Designing a minibinder against the DM2 domain-containing protein of Vitrella brassicaformis

Target sequence: MAAAAAAKKVGGLHKAMQLSPALASFMGRKQASRIDVNKAIWAHIKQNNLQKEKELRTILPDAQLKPLLSDREELNMFELPRELNKHFTKLPEADK

Starting minibinder sequence: QSAGPYSLRIRNESDREFVEKYASRFEELFRDPEALRELKSTPLYRQAEEAARKYREEGDEVTADQLILTLLGFVSVNPEFLERELEQ

All structures and binding outcomes below are computed predictions, not measurements.

1. Q: What do the binder mutations E17R and E61D do to the starting design? A: They are predicted to be neutral. Position 17 in helix 1 and position 61 in a loop make no lasting contact with the target before or after. Binder D65 stops packing against target K9, at no apparent cost. The starting design is kept.

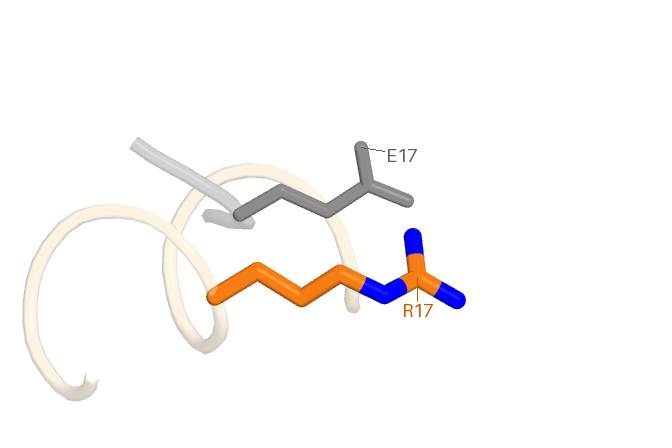
E17R, with no target residue near enough to draw; in the close-ups, old side chains are gray, new ones orange and target residues blue. Throughout, dashed lines are the polar contacts of just the one model drawn; a bond that most other predictions lack is treated as absent in the text.

2. Q: How does the starting design respond to T70F and N78D? A: The predicted effect is strongly negative, and both are dropped. Originally, T70 in helix 5 packs against target M77 and P81, and loop residue N78 hydrogen-bonds to target K46. The mutant cannot be placed reliably on the target. Phenylalanine may be too bulky for the threonine's space, but N78D could also be responsible.

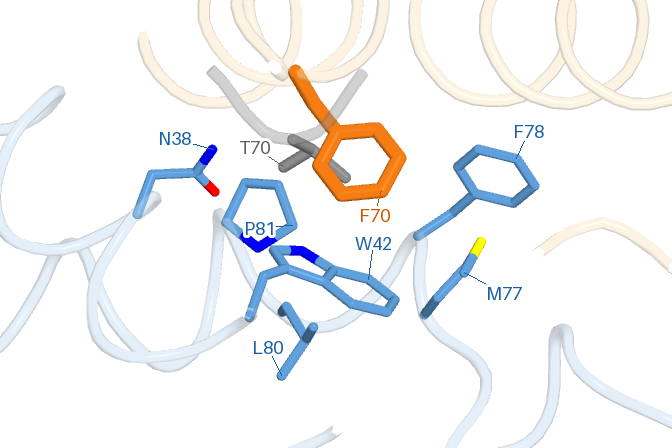
T70F with target N38, W42, M77, F78, L80 and P81.

3. Q: What follows from L71N in helix 5? A: It is predicted to be highly deleterious and is discarded. L71 has no stable target contact, and asparagine only grazes target M77 and F78. Despite some new packing elsewhere, binder Q47 and Y55 lose their contacts with target F78, and binder E58 loses its salt bridge to target R82. Leucine may support the surrounding binder structure better than a short, polar side chain can.

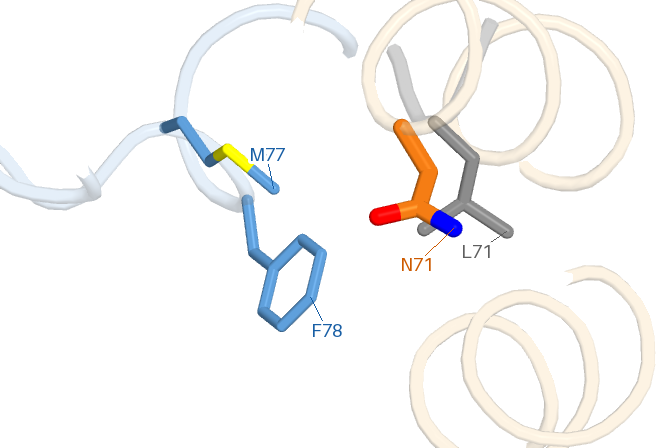
L71N with target M77 and F78.

4. Q: What happens with L8F and K40S? A: The prediction is essentially unchanged, so neither is kept. Loop position 8 has no persistent target contact as either residue, and serine in helix 3 gives up only K40's faint touch on target A2. Added packing by binder F30 and Q66 brings no net benefit.

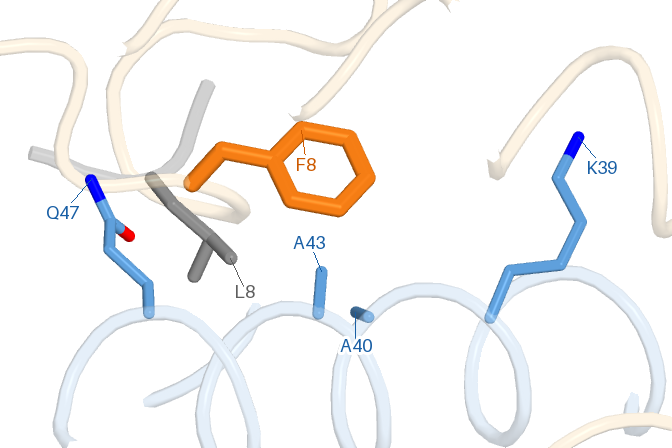
L8F with target K39, A40, A43 and Q47, the old binder overlaid on the new pose.

5. Q: How do E27R and V62L compare with the starting design? A: The pair is predicted to be neutral and is set aside. In helix 2, arginine loses E27's packing and salt bridge with target K39, as expected for a charge reversal. Loop residue V62 only brushes target R34 and N85, whereas leucine packs against N85. Gains and losses may cancel, or both may be minor.

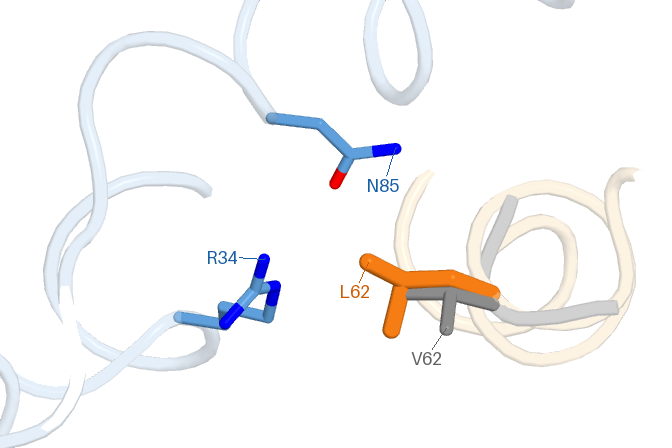
V62L with target R34 and N85.

6. Q: What is the effect of F26P with S76E? A: It is predicted to be positive, and this mutant becomes the best design so far. The binder shifts, and position 26 in helix 2 trades packing on target K39 for target V10 and I35. In helix 5, S76 had no regular contact, while glutamate forms a salt bridge with K39. Binder S24 also hydrogen-bonds to K39, and binder E27 now rests on target A7 and G11, although the bridge from binder E58 to target R82 is lost. Charge pairing and the new fit could both contribute.

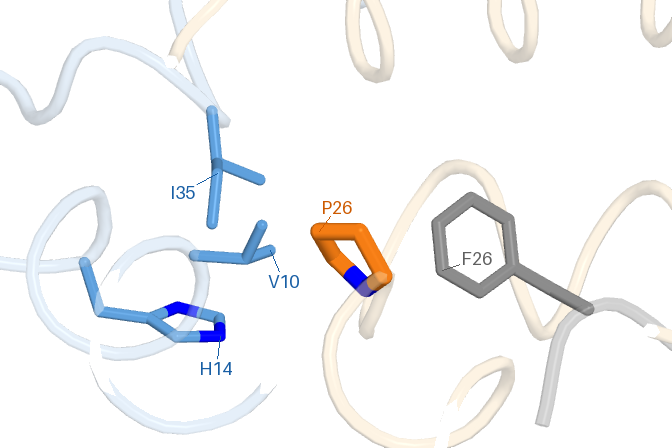
F26P with target V10, H14 and I35, the old binder overlaid on the new pose.

7. Q: What do E27A and F74S do to the best design so far? A: They are predicted to be deleterious and are not kept. Alanine loses E27's hydrogen bond to target H14 and makes only glancing contacts. F74 in helix 5 packs against target W42, L56, R57 and M77, while serine reaches only W42 and M77. A small polar group probably underfills this largely hydrophobic site, though either mutation could explain the decline.

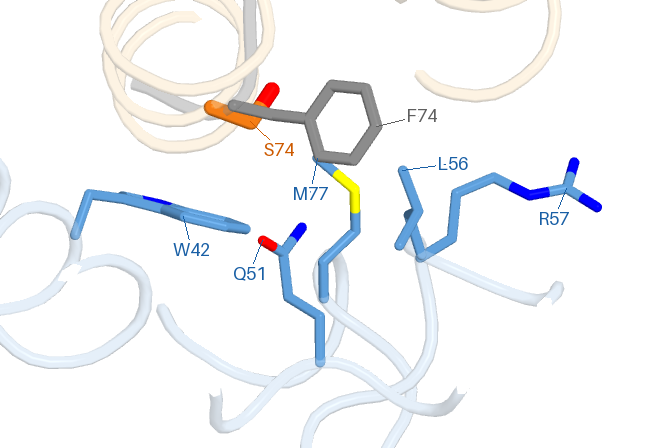
F74S with target W42, Q51, L56, R57 and M77.

8. Q: How does F30L in helix 2 fare? A: Its predicted effect is negative, so F30 stays. Both side chains pack against target A6, A7 and V10, so the contacts alone do not explain the result. The broader aromatic ring may cover this nonpolar patch more fully.

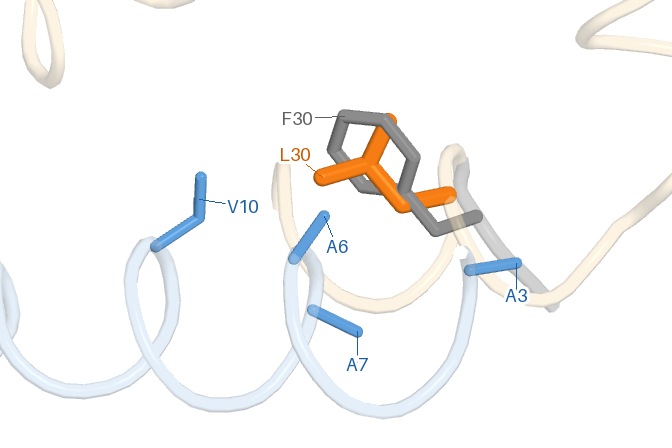
F30L with target A3, A6, A7 and V10.

9. Q: What comes of pairing E27L with F74W? A: A large negative effect is predicted, and both are rejected. Leucine packs on target V10 instead of A7 and G11, and cannot keep the hydrogen bond to target H14. Tryptophan retains target W42, L56 and M77 and hydrogen-bonds to the L56 backbone, but loses R57. Binder S24 also lets go of target K39. The larger ring may fit less well, but its effect cannot be separated from that of E27L.

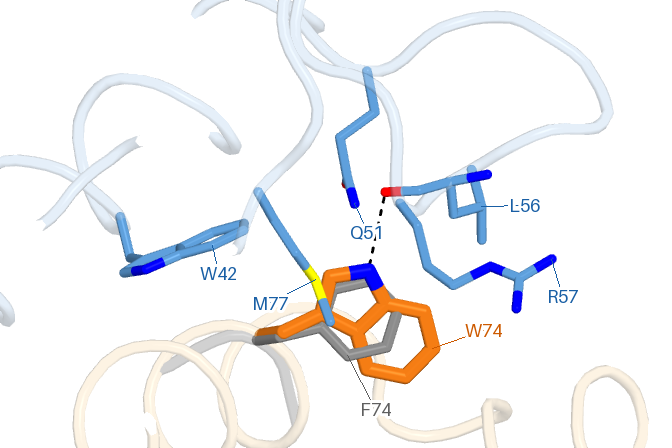
F74W with target W42, Q51, L56, R57 and M77.

10. Q: What about Q66K with F81Y? A: This mutant is predicted to be severely deleterious and is abandoned. Q66 in helix 5 packs against target L13, R34 and P81 and hydrogen-bonds to R34 and N85. F81 in helix 6 only skims target L56 and R57. The mutant has no dependable binding pose. Lysine beside target R34 could be repelled, and its side chain cannot accept hydrogen bonds, but F81Y may share the responsibility.

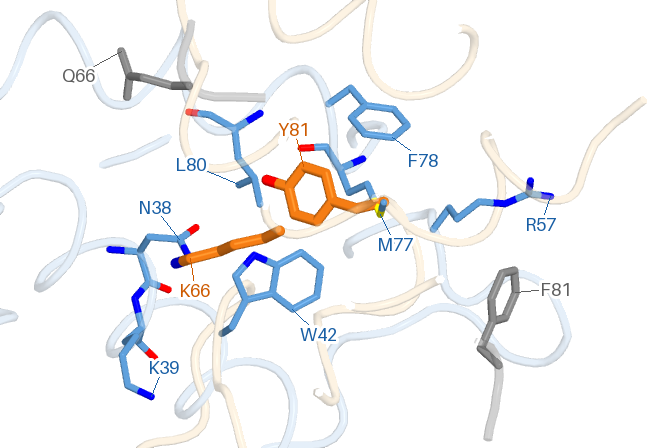
Q66K and F81Y, overlaid on the earlier design's pose, with target N38, K39, W42, R57, M77, F78 and L80.

11. Q: What does E27D do on its own? A: The predicted effect is negative, and E27 is retained. Aspartate keeps the charge, the hydrogen bond to target H14 and the packing on G11, but contacts V10 instead of A7. Glutamate's extra length seems to matter in this pose, whereas position 27 tolerated arginine, alongside V62L, before the shift.

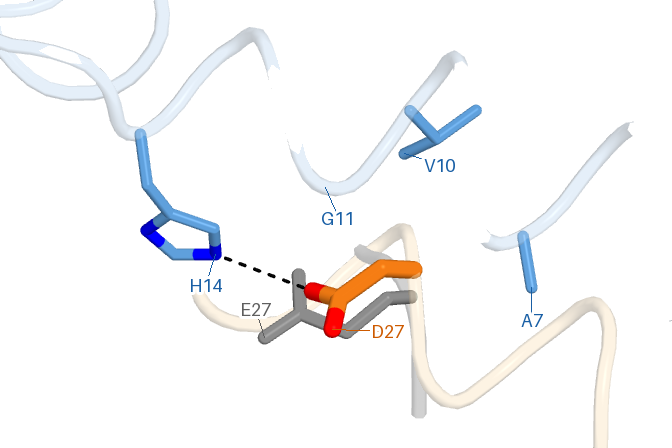
E27D with target A7, V10, G11 and H14.

12. Q: What does E17R alone do to the best design so far? A: It is predicted to be beneficial and is carried forward. Neither residue settles against the target, but binder E58 regains its salt bridge to target R82, and binder N78 packs on target L56. The effect is presumably indirect. The same mutation was neutral with E61D in the starting design, so its value appears to depend on context.

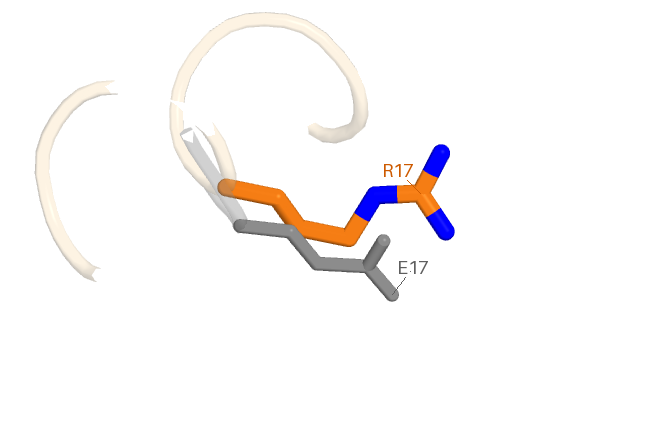
E17R, with no target residue close enough to be shown.

13. Q: How do G73Y and F81T affect the design? A: They are predicted to be strongly deleterious, and neither is adopted. G73 in helix 5 lightly touches target N38 and W42, while tyrosine packs against both and K39. Threonine loses F81's packing on target R57. Binder Q66 and L69 also lose contacts with target R34, and L69 loses its backbone hydrogen bond to target N38. Tyrosine may wedge the helix away, though position 81 is another possible cause, having changed in mutant 10 too.

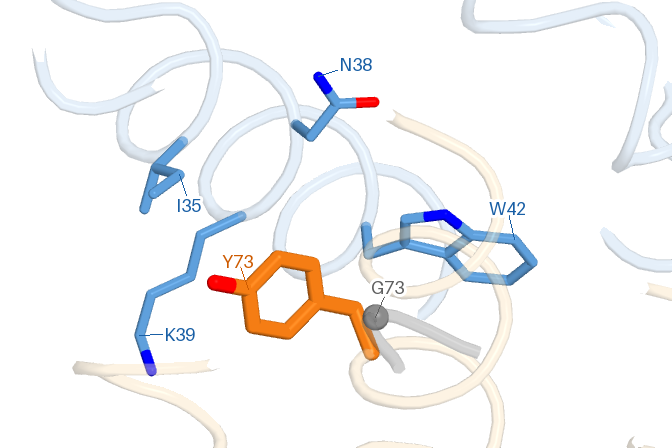
G73Y with target I35, N38, K39 and W42.

14. Q: What is the outcome of D60N with D65E? A: The predicted effect is positive, making this the best design so far. Loop residue D60 only grazed target R82 and N85, while asparagine packs on R82. In helix 5, glutamate gives up D65's packing and salt bridge with target K9 and just brushes target L13. The binder shifts: S7 and the L8 backbone hydrogen-bond to target R57, and L8 packs on target F78, while S24, P26 and E27 lose some contacts. The benefit may come from this repositioning, with neither mutation tested alone.

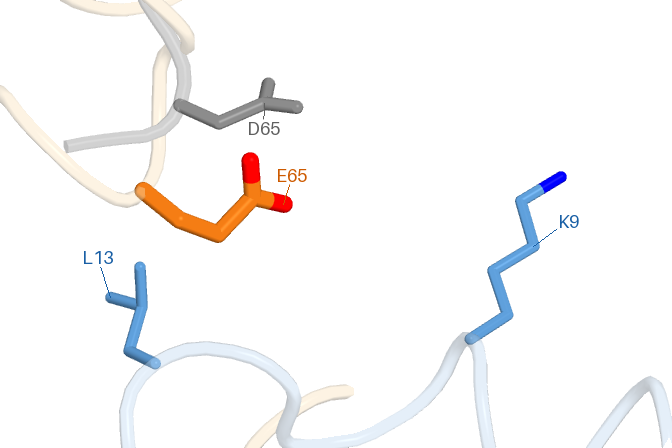
D65E with target K9 and L13.

15. Q: What changes with Y6F and L71K? A: They are predicted to be neutral and are left out. Loop position 6 goes from grazing target F78 to packing against it, and lysine preserves L71's packing on the same ring. Binder F81 gains contact with target R57, but binder S7 and L8 lose their hydrogen bonds to it. Lysine's long hydrocarbon stem may stand in for leucine better than asparagine did, although the surrounding design now differs.

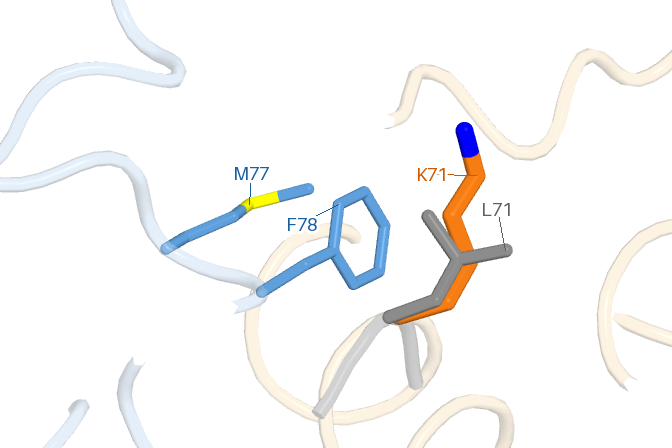
L71K with target M77 and F78.

16. Q: What do A3S and G4S do in the N-terminal loop? A: No real change is predicted, and they are not kept. Position 3 loses a faint contact with target E79, while position 4 goes from brushing target N76 to packing against it. These peripheral contacts seem to matter little.

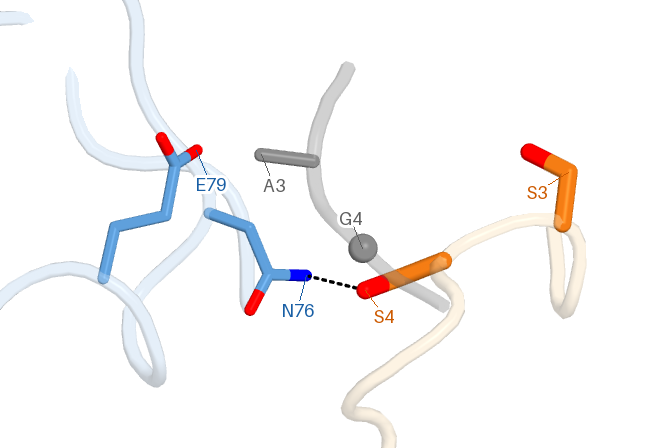
G4S and A3S with target N76 and E79.

The overall best is mutant 14, which carries E17R, F26P, D60N, D65E and S76E. It is predicted to be a large improvement on the start, with a confidently modelled interface.

Final sequence: QSAGPYSLRIRNESDRRFVEKYASRPEELFRDPEALRELKSTPLYRQAEEAARKYREEGNEVTAEQLILTLLGFVEVNPEFLERELEQ

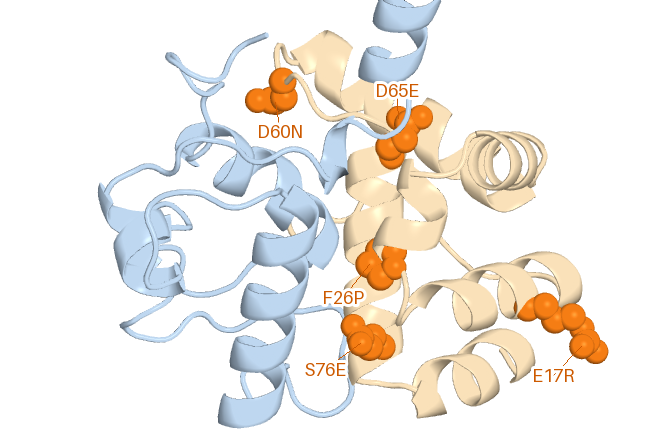
The final complex, with the target pale blue, the binder pale orange and side chains that differ from the start as orange spheres.

What does this target want from a binder? The predictions favor a helix 5 that lies closely against it. Binder F74 covers target W42, L56, R57 and M77, and binder V77 packs on W42 and K46. Binder L69 meets target L13, R34, I35 and N38, while binder L8, L67, T70 and L71 gather around target F78. These positions appear to need mainly nonpolar side chains of fitting size, with a long hydrocarbon portion at 71. In helix 2, the predictions favor phenylalanine over leucine at 30 and glutamate over aspartate at 27, both tested before the last shift in pose.

Around this core, the favored design offers polar partners: binder Q66 for target N85, E76 for target K39, N78 for target K46, and S7 and E85 for target R57. Binder P26 packs on target I35, and binder Y55 and N60 on target R82. The predictions argue against asparagine at 71. With less certainty, because the mutations came in pairs, they also disfavor bulky rings at 70 and 73, lysine at 66, aspartate at 78, and replacing F74 or F81.